Q: The target is a bacterial monooxygenase, with this sequence: MPARMLQLNFKFNVSRADYEDAVSPLASDFAVVPGLRWKIWLMNDRESEAGGLYLFDDEASLTAYLEGPLASGVANHPALSDMSAKQFDVMDELTAITRGPVG

The starting minibinder is: MKEVEFKLDDFIAKAQEKNGNLVAFIYENGKDGKLLFALELDPKEKKVEAYFFPSPKKSKEYKKIAEYILKKYSFDELLEKIEKALSQ

Folding the sequences together gives this model.
């Protein structure tokens, strides 16, 4: 069952504080997304840029997330721009050598 | 990016222009009021849409507030308020 990675990045058009306040309540919702093993939340305040690295059990669970309400509500939100969403397989052997989190 | 505050009912709105559209970010009233949702106005299509950060626990409440505001204010009223705020 090959794990699937989502690499999400975007700019935010509100203050960092406003962005964090808006998305912080979502953390508990992300914690119960079916098939999501973990999410690393990313912030680059200097560029007003944020995003996440998501590890899913498989492509099906990643696709279900993208079609679900958490992803849909972000995709066209006017507080966000320059959305980049890329999907990758995990290179398991190399990731293990560098102790990358695969579980 | 310039943001100018104005009152909208019992809420605070902050105006922006984005890609030819006008945006109002709607906040709770008060010093540390939280961002609730955004309204995006398309002046060419004369259309307003509401956008939410999707928390299942909070989405229902914020959608009711947006529905109330969109029933209370016409497109032209919202447009005028946003444009007035941005011209300051």
């Amino acid at each position: 069952m090959p794990a699937r990675m989502l690499q999400l990045n975007f700019k935010f058009n509100v203050s960092r504080a406003d962005y964090e306040d808006a998305v912080s309540p979502l953390a508990s919702d992300f914690a119960v997304v079916p098939g999501l093993r973990w999410k690393i939340w990313l912030m680059n305040d200097r560029e007003s840029e944020a995003g996440g690295l998501y590890l899913f059990d498989d492509e099906a669970s990643l696709t279900a997330y993208l079609e679900g309400p958490l992803a849909s509500g972000v995709a066209n939100h006017p507080a966000l721009s320059d959305m980049s969403a890329k999907q990758f397989d995990v290179m398991d052997e190399l990731t293990a050598i560098t102790r990358g989190p695969v579980g | 990016m310039k943001e100018v505050e104005f009152k909208l009912d019992d809420f605070i709105a902050k105006a922006q222009e984005k890609n030819g559209n006008l945006v109002a970010f709607i906040y709770e009233n008060g010093k540390d009021g939280k961002l609730l949702f955004a309204l995006e106005l398309d002046p060419k299509e004369k259309k307003v849409e509401a956008y939410f950060f999707p928390s299942p626990k909070k989405s229902k409440e914020y959608k009711k507030i947006a529905e109330y505001i969109l029933k209370k204010y016409s497109f032209d009223e919202l447009l005028e308020k946003i444009e007035k705020a941005l011209s300051q």

All structures and binding outcomes here come from computed models of the complex, not from measurements.

Is the binder with V23A predicted to be weaker or stronger?

A: Neither, so the starting design remains the baseline. The binder's Val23 sits on a strand and rests against target Pro78, which the shorter alanine only grazes. That contact seems to contribute little, perhaps because other binder side chains also surround the proline.

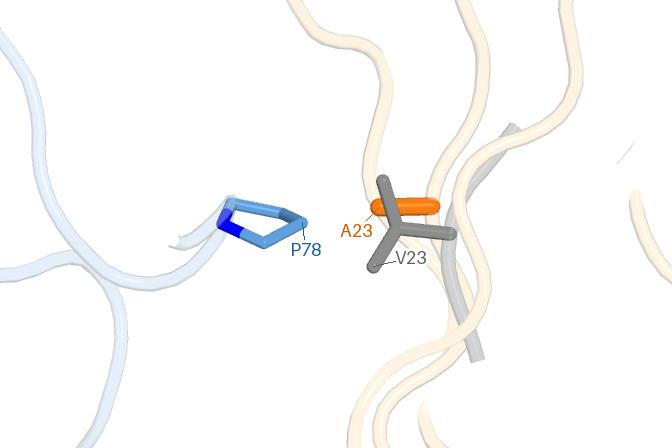
V23A beside target Pro78, with the old side chain in gray, the new one in orange and the target in blue. These views use one predicted model apiece and draw its polar contacts as dashes; some don't hold up in repeat predictions, and the text doesn't count them.

Q: Is K58L+S59L+K63E an upgrade?

A: Yes, a predicted upgrade, and it becomes the baseline. Binder position 58 is in a loop, and 59 and 63 are in the following helix. None holds a steady contact with the target before or after, although the binder's Glu40 now meets target Pro78. The benefit may be indirect, and no single mutation can take the credit.

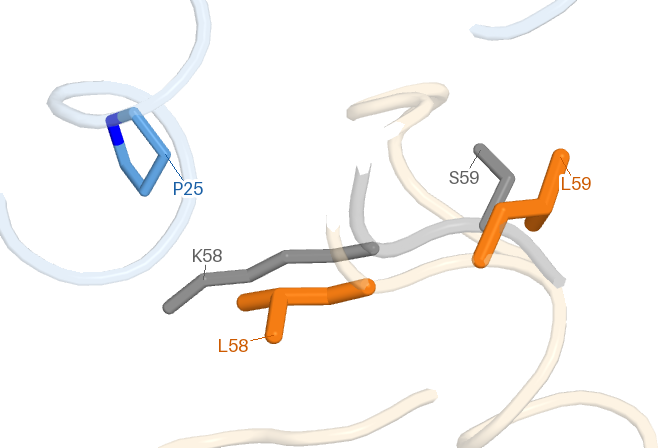
K58L and S59L, shown with target Pro25.

Q: What's the expected effect of M1I+Q16S+K18F on binding?

A: Negative. On a binder strand, Gln16 hydrogen-bonds to the backbone of target Asn13, and Lys18 to the backbone of target Pro78 and Leu80. Ser16 loses its contact, while Phe18 still leans on Pro78 but has no side-chain donor. At the binder's tip, Ile1 keeps methionine's contact with target Val14 and forms a backbone hydrogen bond to Asn13.

Elsewhere, binder Pro54 reaches target Pro69, and binder Lys57 bonds to target Ser28. The lost hydrogen bonds plausibly outweigh these gains, though the mutations' effects can't be separated.

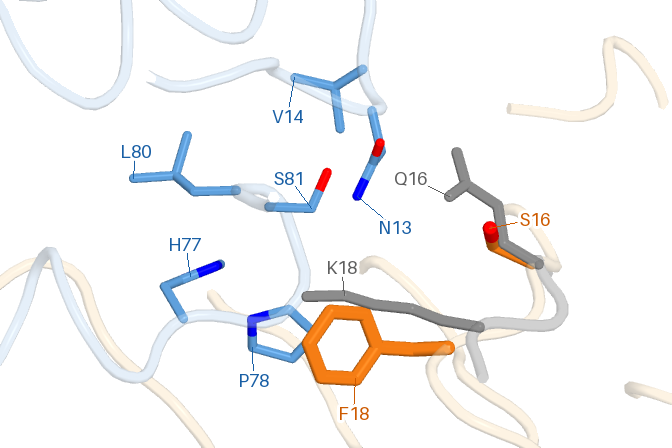
K18F and Q16S, with target Asn13, Val14, His77, Pro78, Leu80 and Ser81.

Q: Weaker or stronger: the binder with N19D?

A: Neither, in the models, and the mutation is not kept. It puts a negative charge on a binder loop, where neither asparagine nor aspartate makes lasting contact with the target.

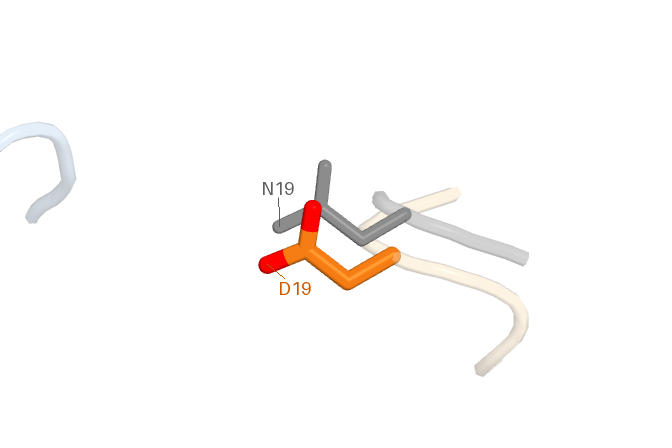
N19D, with no target residue near enough to draw.

Q: Does Y62Q count as an upgrade?

A: Yes, it is predicted to be one, and it joins the baseline. Position 62 lies in the binder's helix, and neither the aromatic tyrosine nor the smaller, polar glutamine engages the target. Binder Lys34 now nestles against target Asp21, but the contacts don't really explain the gain.

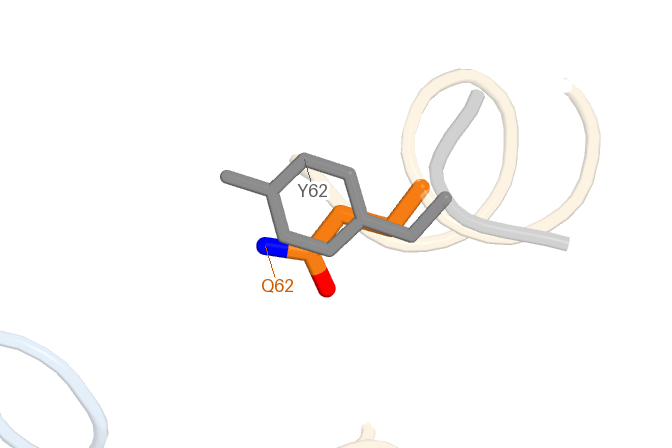
Y62Q, with no target residue in drawing range.

Q: What's the effect of K34H on binding?

A: Negative, by prediction. This binder loop residue lies against target Asp21 as either lysine or histidine. Lysine is flexible and positively charged, and in the starting design it forms a salt bridge there. The shorter, mostly neutral histidine is probably a poorer partner for the acid.

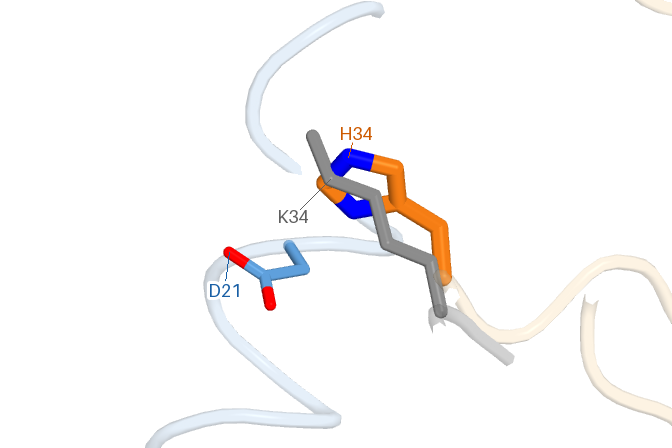
K34H next to target Asp21.

Q: Does F52R make the binder weaker or stronger?

A: Much weaker, the models say. The binder's Phe52, in a loop, only brushes target Gly73 and His77, yet with arginine the binder can't be placed reliably on the target. Such light contacts don't explain so large a loss. The ring may support the shape of its own loop in a way that a flexible, charged side chain cannot.

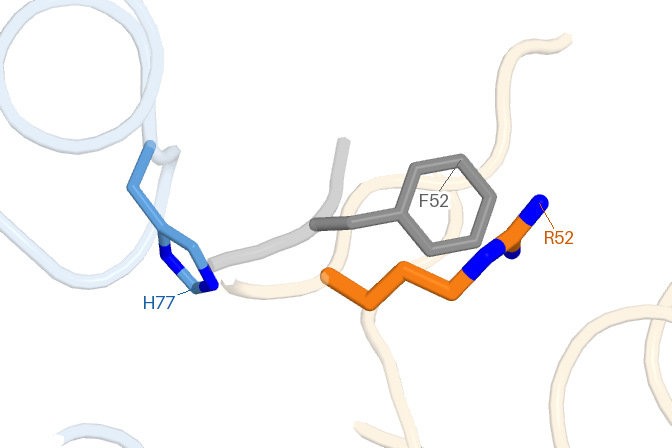
F52R near target His77.

Q: Is N19D an upgrade now that the baseline carries Y62Q?

A: No, more of a predicted sidegrade, and the baseline stays. Binder position 19 again has no steady partner on the target with either side chain. The hydrogen bond from binder Lys18 to the backbone of target Pro78 disappears, at no evident cost.

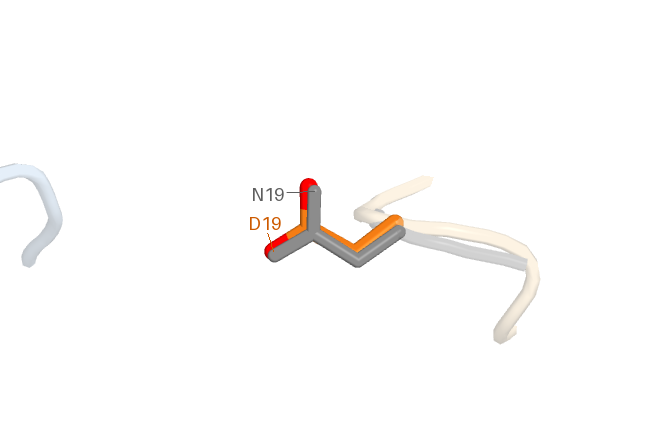
N19D, with no target residue close enough to show.

Q: What does Y51T+F52N+P54L do to binding, in brief?

A: The computed effect is strongly negative. In the baseline, binder Tyr51 lies on a strand against target Asn76, His77 and Pro78. In the adjoining loop, Phe52 skims target Gly73 and His77, and Pro54 fits against target Leu26, Leu70 and Gly73.

The mutant has no dependable binding arrangement, so its contacts can't be read. Losing both aromatic rings and a rigid proline could cost packing surface as well as loop shape, but the blame can't be divided.

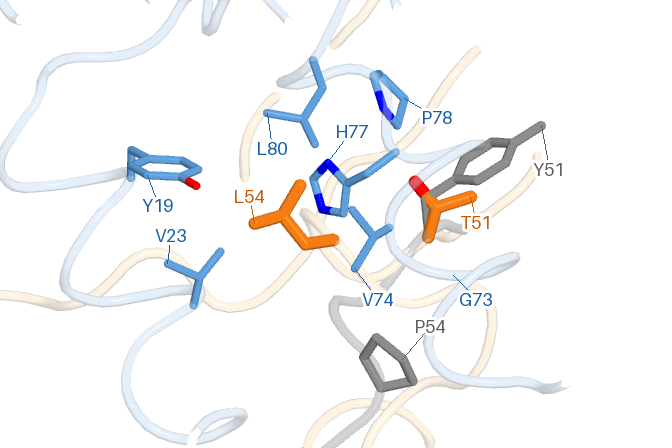
P54L and Y51T laid onto the earlier design's pose, with target Tyr19, Val23, Gly73, Val74, His77, Pro78 and Leu80.

Q: Weaker or stronger with P54V?

A: Weaker, as modelled. Where the binder's proline meets target Leu26, Leu70 and Gly73, valine manages only a glancing touch on Leu26. Both are nonpolar and similar in size, so the proline's ring and the bend it imposes probably matter more than greasiness alone.

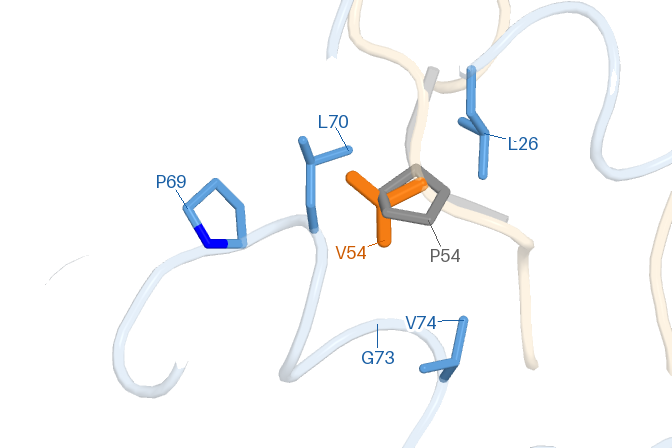
P54V, with target Leu26, Pro69, Leu70, Gly73 and Val74.

Q: Is F53A an upgrade?

A: No, a large predicted downgrade. From the same loop, binder Phe53 reaches into a mostly hydrophobic patch formed by target Ala22, Val23, Leu26, Val74, His77 and Leu80. Alanine holds on to none of them. Binder Glu40 also leaves target Pro78, and binder Pro56 leaves target Asp29. This suggests that the ring anchors the interface.

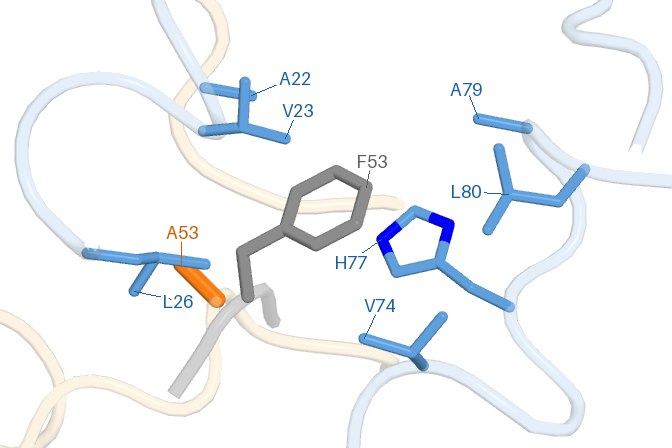
F53A among target Ala22, Val23, Leu26, Val74, His77, Ala79 and Leu80.

Q: What's the effect of F53Y on binding?

A: Negative, and predicted to be heavily so. Tyrosine adds only a hydroxyl, yet of that whole target patch it retains just Ala22, and binder Glu40 again loses target Pro78. The likely reason is that the site offers the hydroxyl too little room or no hydrogen-bonding partner, so the ring cannot settle in.

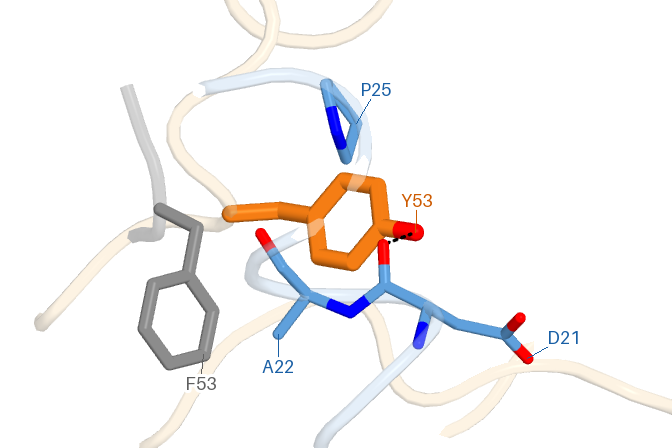
F53Y, with the old binder laid onto the new pose and target Asp21, Ala22 and Pro25 drawn.

Q: Is the binder weaker or stronger with S55G?

A: It is expected to be far weaker. The binder's Ser55, further along the loop, hydrogen-bonds to Asp29 on a target helix. Glycine has no hydroxyl and makes only faint contact with target Leu26, Asp29 and Leu70. Besides removing the bond, it may loosen the loop that presents Phe53.

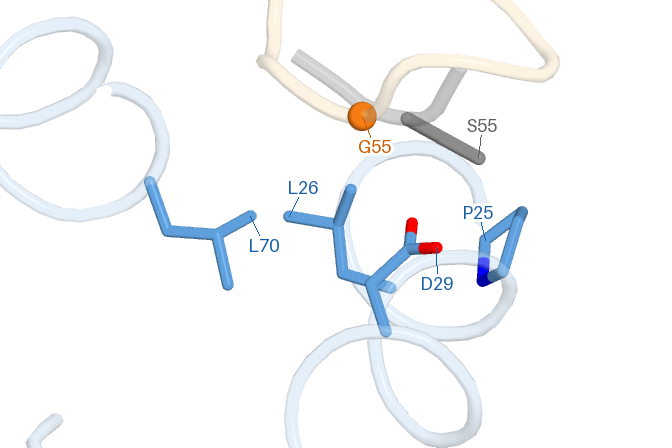
S55G, with target Pro25, Leu26, Asp29 and Leu70.

Q: Would P56S be an upgrade?

A: Yes, a large upgrade in predicted binding, and it becomes the baseline. The binder's Pro56 simply rests against target Asp29, whereas serine hydrogen-bonds to it through both backbone and side chain. Proline has neither a backbone NH nor a hydroxyl, and supplying these donors to a carboxylate probably explains the gain. It comes even though binder Pro54 loses its contact with target Leu26.

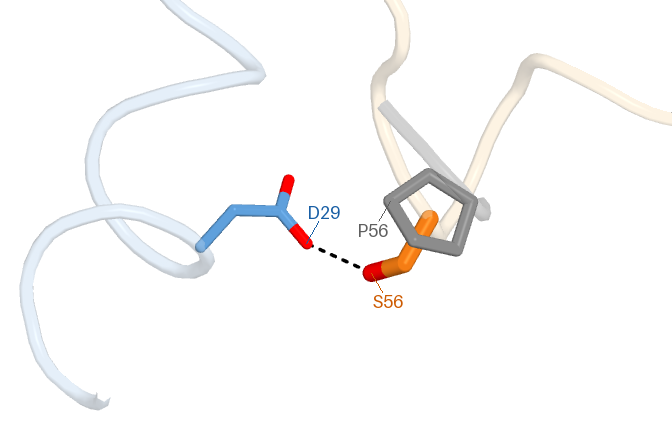
P56S beside target Asp29.

Q: And the effect of E3D+K18H+F53S?

A: Sharply negative in the models. The binder's Glu3, in a loop, sits near the like-charged target Asp18, while Asp3 has no steady contact. Binder His18 touches target Asn13, giving up lysine's bonds to the backbone of Pro78 and Leu80. Binder Ser53 scarcely reaches target Ala22 and Leu26, leaving the hydrophobic patch without its ring.

Nearby, binder Pro54 gains target Leu26 and Val74, and binder Ser55 loses target Pro25. Given F53A and F53Y, losing the phenylalanine is a likely cause, though this design doesn't isolate it.

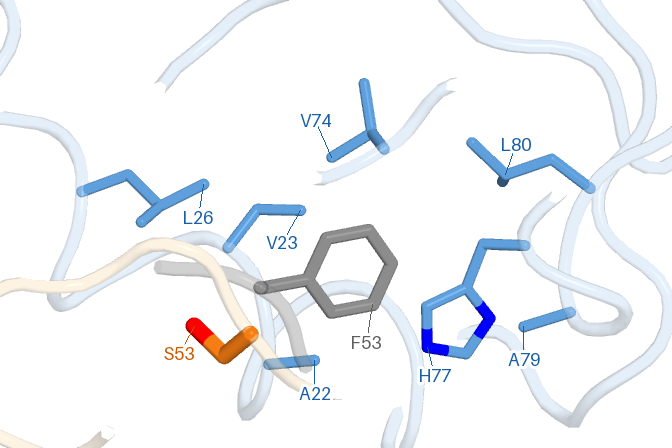
F53S, with target Ala22, Val23, Leu26, Val74, His77, Ala79 and Leu80.

Q: Weaker or stronger: the binder with S56K?

A: Far weaker, by prediction. Serine's hydrogen bonds to target Asp29 vanish, and lysine finds no stable partner despite its complementary charge. The binder also appears to shift: its Gln16, Lys18 and Leu35 gain contacts with target Asn13, His77 and Asp18, respectively, while its Glu3, Lys34 and Ala38 part from target Asp18, Asp21 and Pro78. Since serine and proline both fare better, this spot probably suits a compact residue.

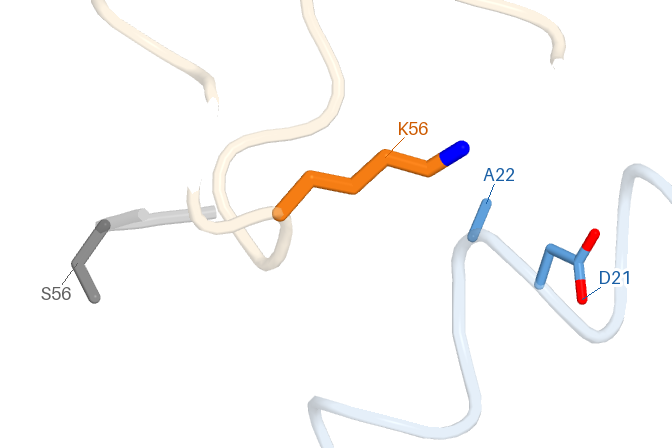
S56K, with the old binder laid onto the new pose and target Asp21 and Ala22 drawn.

Q: Which design comes out best overall?

A: The one carrying P56S+K58L+S59L+Y62Q+K63E. It is predicted to bind far better than the start, and its interface is modelled with confidence. Its sequence is: MKEVEFKLDDFIAKAQEKNGNLVAFIYENGKDGKLLFALELDPKEKKVEAYFFPSSKLLKEQEKIAEYILKKYSFDELLEKIEKALSQ

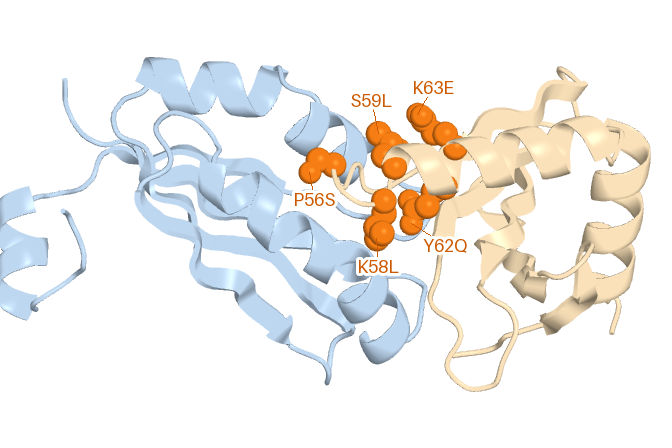
The final complex, with the target in pale blue, the binder in pale orange and side chains that differ from the start as orange spheres.

Q: What does this target want from a binder?

A: The predictions favor a well-shaped loop that pairs a hydrophobic anchor with small hydrogen-bond donors. On the binder, that means phenylalanine at 53 for the patch around target Val23, Leu26 and Val74, flanked by Phe52 and Pro54. Serine is favored at 56, where it bonds to target Asp29, and at 55, which ends up against target Pro25 alongside binder Leu58.

Around target Pro78, the best model keeps the binder's aromatic Phe25 and Tyr51, though neither is tested alone. The predictions also lean toward long donors, binder Gln16 and Lys18, for the target's backbone, and toward Lys34 beside target Asp21. K58L+S59L+K63E and Y62Q are favored for less clear reasons, while binder positions 19 and 23 tolerate the changes tried.

The models argue against shrinking Phe53 or adding a hydroxyl to it, and against arginine at 52, valine at 54, glycine at 55 or lysine at 56.